Scientist: What is the target?

Colleague: It is an ArsR family transcriptional regulator from the Terrabacteria group, possibly just one domain of the protein. The site spans a helical face and the strands beside it.

Scientist: The target sequence is: MNNQVPSLKEVDRLIHEPSRSIILAILNVIPKADFLYLQRETDLTKGNLTIHLSKLEDAGYIQIEKTYLEKRLLTVCKITNKGRKAFKTYLEQLKQFIDDTK

The binder is a nanobody, which starts as: QVQLVESGGSLVQPGGSLRLSCAASGRTSSIDVMGWFRQAPGKEREFVAAIIWSGGDTNYADSAKGRFTLSRDNTKNTVYLQMNSLKPDDTAVYYCAAMGWFASLSKAKYYDYWGQGTQVTVSS

The two are predicted to dock like this:
């Protein structure tokens, strides 16, 4: 099934969203990061970050844990193997789309 | 400290509808998430639905999707679980829960505050 027009129809729509793609990009490099770090790096509101993290967890792309470190409460996010594979596939599809537009 | 009070549990026939309410009081400004869990006899407590307090976005267990709707009254610190097309398998004690610091929505261990539960029975 060859598509002569560049297309993103088959990309993972959960990942193909500005905030969620950035979150996965960060976690792909820093595989374990707390909520506050992610909030600073993404510049998202607490509510928006919460929504995006919960959607990524529902898909199995990240794990979210609440833990105590030195009696401080932390929400920690970690990319899963499923999440890494899905993000890699997404990046390959974006690269193909860019190449096709030339 | 947050207190949660459920209401609305009842006996209904299969196919029927029921609306549960959960009123939050106390330091409610500290709540990130409110949700519903349920526990049938001999089973573990299971996630039903949750609403993210800032913005009102909802998340549903697969068993609830399409049949249950979680909503909130922005002015009353109250959430509502509208349950439609009820089945005998929905029979359980329904617990309202709240999470003071965001974590996984579907894991009961991360909810800091719990109501006493309200019984829902679906039987002919």
């Amino acid at each position: 099934m060859n598509n002569q027009v560049p297309s993103l129809k088959e990309v993972d729509r959960l990942i193909h969203e500005p905030s969620r793609s950035i979150i996965l990009a960060i976690l792909n490099v820093i595989p374990k990061a707390d909520f506050l770090y992610l909030q600073r790096e993404t510049d998202l509101t607490k509510g928006n970050l919460t929504i995006h993290l919960s959607k990524l967890e529902d898909a199995g792309y990240i794990q979210i844990e609440k833990t105590y470190l030195e009696k401080r409460l932390l929400t920690v996010c970690k990319i899963t193997n499923k999440g890494r594979k899905a993000f890699k596939t997404y990046l390959e599809q974006l690269k193909q789309f860019i190449d096709d537009t030339k | 400290q947050v207190q949660l009070v459920e209401s609305g549990g009842s006996l209904v026939q299969p196919g029927g509808s029921l609306r549960l309410s959960c009123a939050a009081s106390g330091r409610t400004s500290s709540i990130d998430v409110m949700g519903w869990f349920r526990q049938a006899p001999g089973k573990e407590r299971e996630f039903v639905a949750a609403i993210i307090w800032s913005g009102g976005d909802t998340n549903y267990a697969d068993s609830a999707k399409g049949r249950f709707t979680l909503s909130r009254d922005n002015t009353k610190n109250t959430v509502y679980l509208q349950m439609n097309s009820l089945k005998p398998d929905d029979t359980a004690v329904y617990y309202c829960a709240a999470m003071g610091w965001f974590a996984s929505l579907s894991k009961a261990k991360y909810y800091d505050y719990w109501g006493q539960g309200t019984q829902v029975t679906v039987s002919s």

Numbering runs sequentially along each chain, with no antibody scheme. How do the two meet?

Colleague: The binder's CDR2 loop lies against the target's T50 and I51, while CDR3 runs from helical residues such as S54 and E57 to strand residues K66, L73 and T75. All structures and effects of sequence changes here are computed predictions, not measurements.

Scientist: Take the binder replacement V33I in CDR1. The valine has no steady contact with the target.

Colleague: It is expected to help and is carried forward. Isoleucine only grazes the target's T50, but the pose shifts: the binder's I52 and D57 reach target G47, while its D32 loses a salt bridge to target K46. The gain may come from that repositioning.

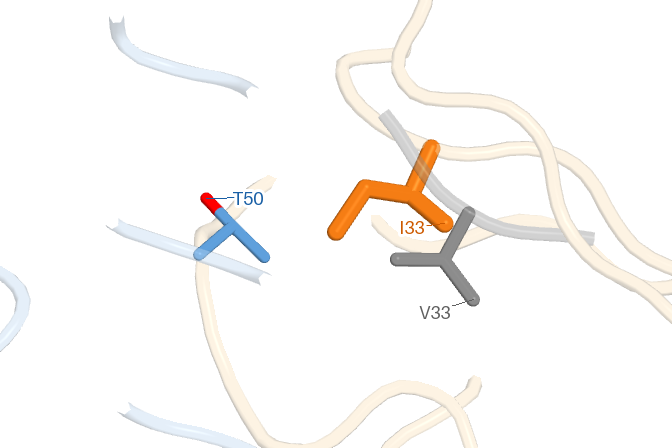
V33I near target T50, with the old side chain gray, the new one orange and target residues blue. The close-ups each come from a single predicted structure, whose polar contacts are dashed; the text follows the consensus of the predictions, so the two can differ.

Scientist: What about A103I with S104M in CDR3? The alanine brushes the target's T50 and I64, and the serine packs against and hydrogen-bonds to its S54.

Colleague: Against the best design so far, the predicted effect is strongly negative, and no reliable pose emerges. Crowding or the loss of a polar side chain could be responsible, but the replacements cannot be judged separately.

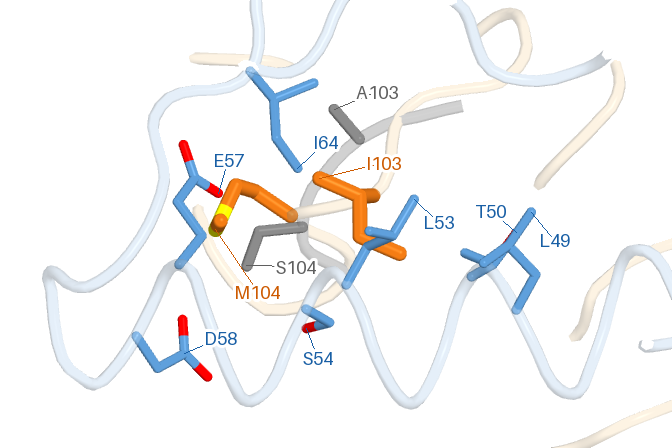
A103I and S104M overlaid on the earlier pose, near target T50, S54 and I64.

Scientist: And W101L? This CDR3 tryptophan rests against the target's E65, K66 and L73.

Colleague: The predicted effect is neutral, so tryptophan stays. Leucine packs against the target's K66, L73 and L74, and both it and the binder's Y110 gain backbone hydrogen bonds to K66. Those may offset its smaller surface.

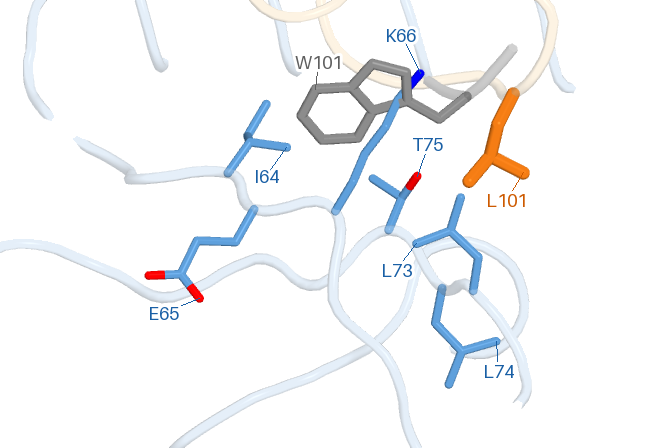
W101L with target E65, K66, L73 and L74.

Scientist: The binder has its own S54, in CDR2, just touching the target's K46. What does S54T do?

Colleague: It is predicted to stabilize the complex and is kept. Threonine makes no steady contact, so the benefit seems indirect. The binder's W101 trades packing on target E65 and K66 for packing on L36 and a backbone hydrogen bond to K66, and the binder's L105 reaches target I51.

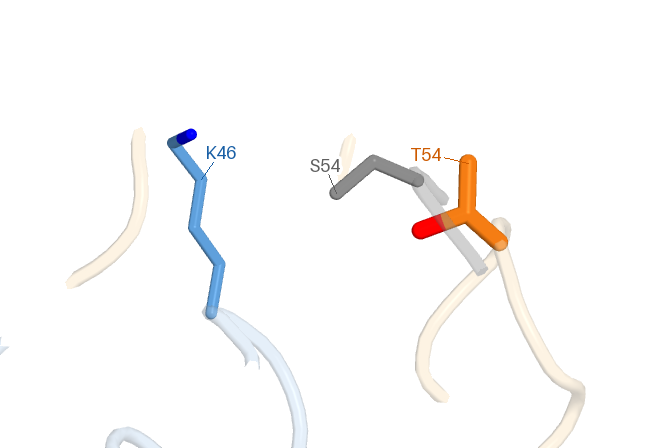
The binder's S54T near target K46.

Scientist: With W101 now against the target's L36 and L73, and bonded through the backbone to K66, how does W101F fare?

Colleague: This mutant is expected to hurt. Phenylalanine lies against the target's K66 and L73 through T75, but loses L36 and the backbone bond. The binder's Y110 also lets go of K66. Leucine supported those backbone bonds, so loop placement may matter more than size alone.

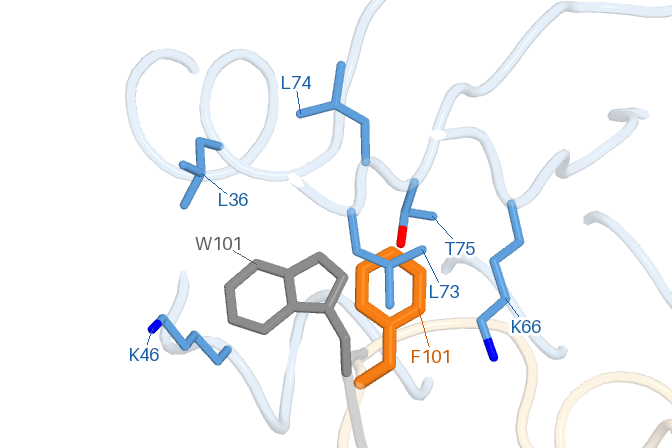
W101F with target L36, K66, L73, L74 and T75.

Scientist: Consider K109F in CDR3, where the lysine has only a glancing contact with the target's I64.

Colleague: It is predicted to destabilize the complex severely, leaving no trustworthy pose. So light a contact does not explain that. Perhaps an aromatic ring in place of a flexible, charged side chain disturbs the loop.

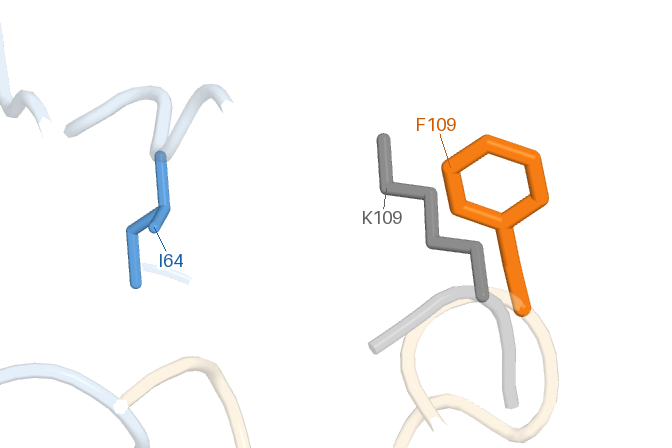
K109F near target I64.

Scientist: What about S104N alone? The serine packs against the target's S54 and hydrogen-bonds to both S54 and E57.

Colleague: The predicted effect is strongly positive, making this the best design so far. Asparagine keeps those contacts and adds a hydrogen bond to the target's D58. Its longer amide side chain, both donor and acceptor, probably spans this polar patch better. Meanwhile, the backbone bond to target K66 passes from the binder's W101 to G100.

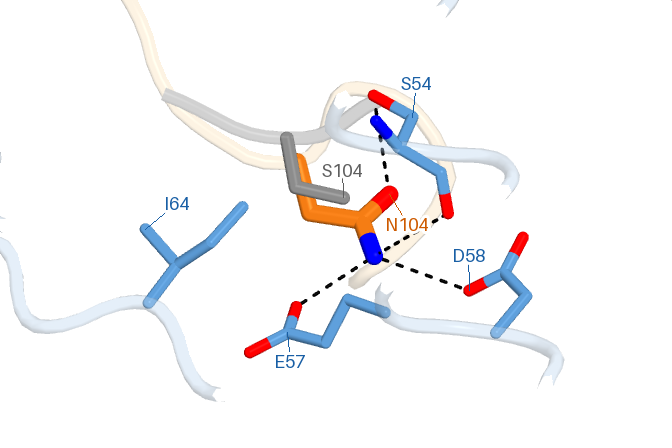
S104N with target S54, E57 and D58.

Scientist: In this background, W101 lies against the target's L36, K46 and L73. What does W101F do here?

Colleague: It is again expected to hurt. Phenylalanine contacts the target's K66 and L73 but misses L36 and K46, and the binder's G100 loses its backbone bond to K66. As before, the loop appears less well seated on the strand.

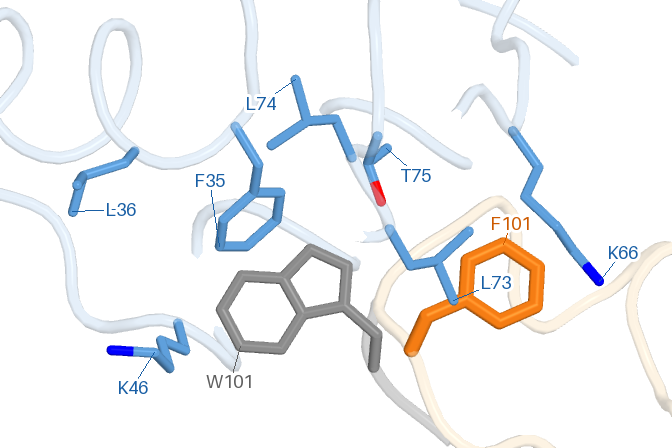
W101F with target L36, K46, K66 and L73.

Scientist: Another mutant combines G100H and Y110F in CDR3. Both old residues make backbone hydrogen bonds to the target's K66. The tyrosine also packs against K66 and hydrogen-bonds to the backbone of target I64.

Colleague: The pair is expected to help, and both are carried forward. The backbone bonds to K66 survive. Histidine adds packing against the target's L73, while phenylalanine exchanges the hydrogen bond to I64 for packing on it. Better coverage of these nonpolar strand residues is a plausible reason, though neither replacement can be credited alone.

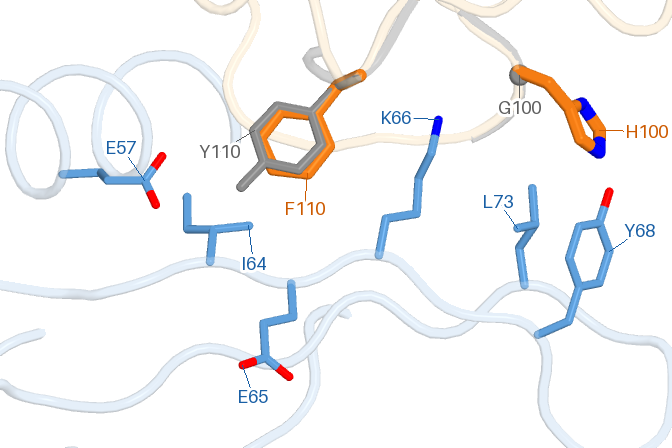
G100H and Y110F with target I64, K66 and L73.

Scientist: Back in CDR1, I33 just grazes the target's T50. How about I33L?

Colleague: Essentially no change is predicted, so isoleucine remains. Leucine touches T50 just as lightly, and the binder's F102 gains packing there. This peripheral position seems to accept either isomer.

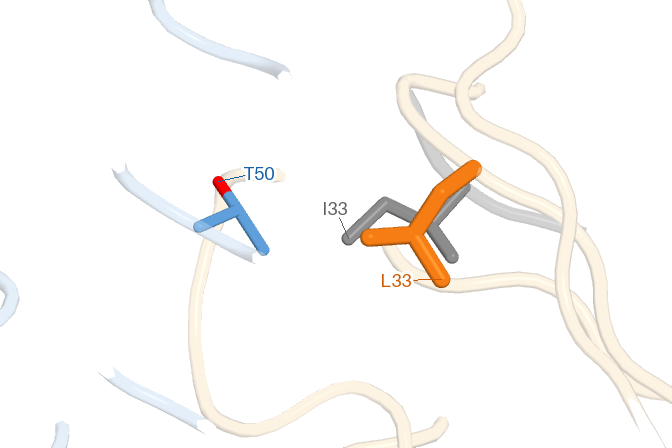
I33L near target T50.

Scientist: And W101S, with the tryptophan still against the target's L36, K46 and L73?

Colleague: That is predicted to destabilize the complex. Serine hydrogen-bonds to the target's K66, but the packing disappears, as does the backbone bond from the binder's H100 to K66. A small polar group probably cannot cover this largely nonpolar surface.

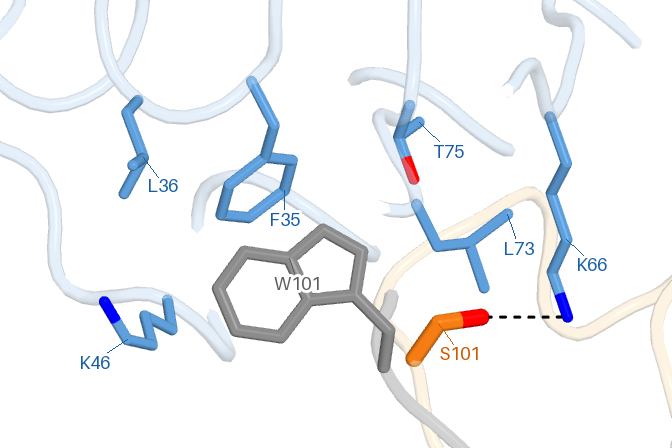
W101S with target L36, K46, K66 and L73.

Scientist: Suppose the same tryptophan changes through W101V, together with L105Y. That CDR3 leucine sits against the target's T50 and makes a backbone hydrogen bond to its S54.

Colleague: The predicted effect is negative. Valine packs against the target's K66 and L73 and bonds to K66 through the backbone, but misses L36 and K46. Tyrosine keeps the backbone bond to target S54 and packs against I51 and S54 instead of T50. Either rearrangement could carry the cost.

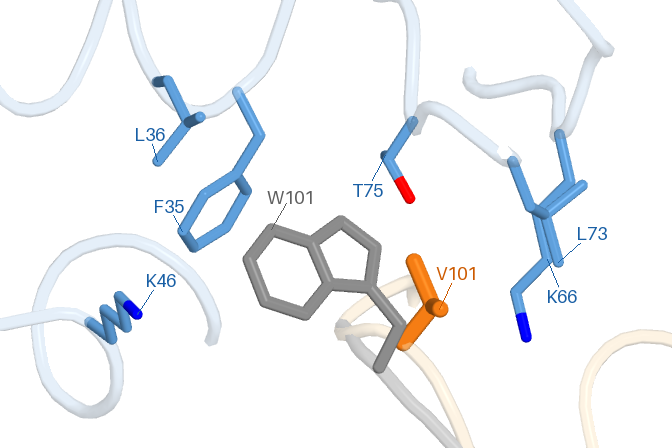
W101V with target L36, K46, K66 and L73.

Scientist: What if L105, with those contacts to target T50 and S54, changes alone, as L105K?

Colleague: It is expected to hurt badly, and the mutant has no dependable pose. A likely reason is that lysine brings a charge where leucine offered a nonpolar surface to the helix.

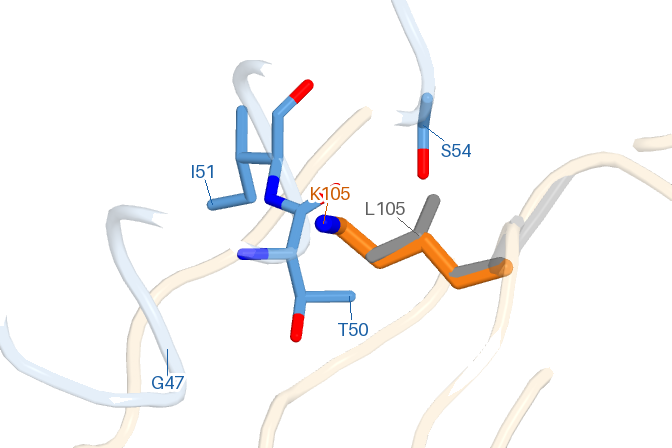
L105K overlaid on the earlier pose, near target T50, I51 and S54.

Scientist: How about N104K with L105H? The asparagine hydrogen-bonds to the target's S54, E57 and D58, and the leucine contacts its T50 and S54.

Colleague: Together they are predicted to destabilize the complex greatly, with no reliable pose. Lysine might seem suited to the acidic residues, but it may not reproduce the amide's geometry, and histidine makes the neighboring position more polar. Their effects cannot be separated.

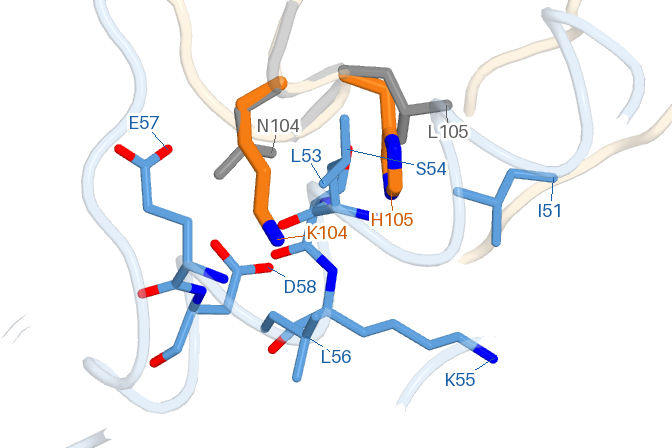
N104K and L105H overlaid on the earlier pose, near target I51, S54, E57 and D58.

Scientist: And N104S by itself, putting serine back beside the target's S54, E57 and D58?

Colleague: The predicted effect is negative. Of those partners, serine hydrogen-bonds only to E57. This supports the idea that asparagine's reach across the patch is what matters.

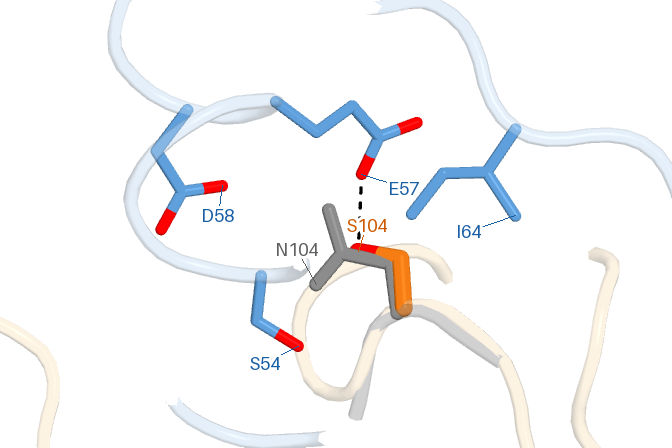
N104S with target S54, E57 and D58.

Scientist: The binder's F102 in CDR3 packs against the target's F35 and K46, with a backbone hydrogen bond to T75. What does F102H do?

Colleague: It is expected neither to help nor to hurt, so phenylalanine stays. Histidine preserves those contacts and adds a hydrogen bond to the target's T50. Either flat ring seems to fit, and the new bond may only repay the cost of burying a more polar one.

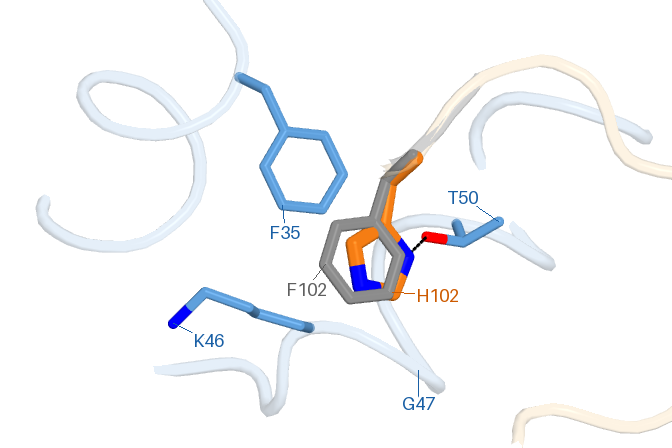
F102H with target F35, K46 and T50.

Scientist: What about H100P? The histidine rests against the target's L73 and makes a backbone hydrogen bond to its K66.

Colleague: The predicted effect is strongly negative. Proline only brushes L73, and the bond to K66 is gone. It has no backbone NH and restricts the chain, so it probably prevents the pairing with the strand that both glycine and histidine allow.

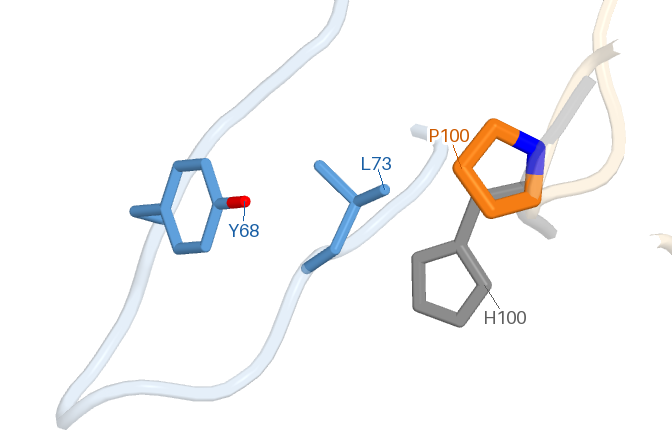
H100P near target Y68 and L73.

Scientist: Which design is best overall?

Colleague: The one carrying V33I, S54T, G100H, S104N and Y110F. It has a confidently modelled interface and is predicted to form a much more stable complex than the starting design.

Its sequence is: QVQLVESGGSLVQPGGSLRLSCAASGRTSSIDIMGWFRQAPGKEREFVAAIIWTGGDTNYADSAKGRFTLSRDNTKNTVYLQMNSLKPDDTAVYYCAAMHWFANLSKAKFYDYWGQGTQVTVSS

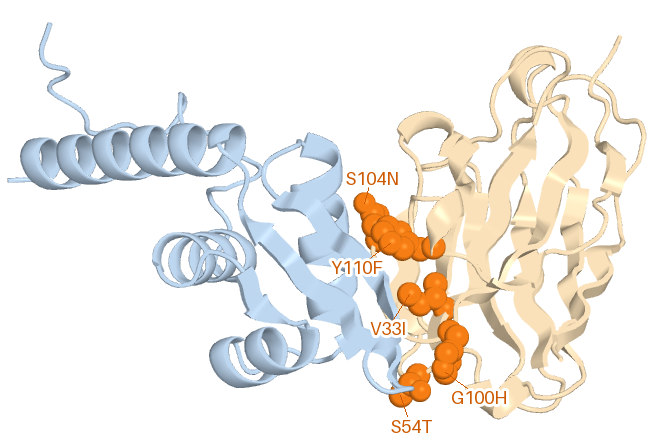
The final complex, with the target pale blue, the binder pale orange and side chains that differ from the start as orange spheres.

Scientist: So what does this target want from a binder?

Colleague: The predictions favor an interface carried mainly by CDR3, with CDR2 resting on the target's G47, T50 and I51. On the strands, target K66 takes backbone hydrogen bonds from the binder's H100 and F110 and a salt bridge from its D112. Binder position 101 favors tryptophan against target L36, K46 and L73, though leucine matches it in an earlier background. Position 102 suits a flat ring, phenylalanine or histidine, against target F35 and K46.

On the helix, the predictions favor asparagine at binder position 104 to span target S54, E57 and D58, with the binder's S106 and K107 also engaging D58. Beside it, nonpolar leucine at 105 suits target T50.

The binder replacements to avoid are proline at 100, phenylalanine or serine at 101, serine at 104, lysine at 105 and phenylalanine at 109. The pairs A103I with S104M, W101V with L105Y, and N104K with L105H are also disfavored.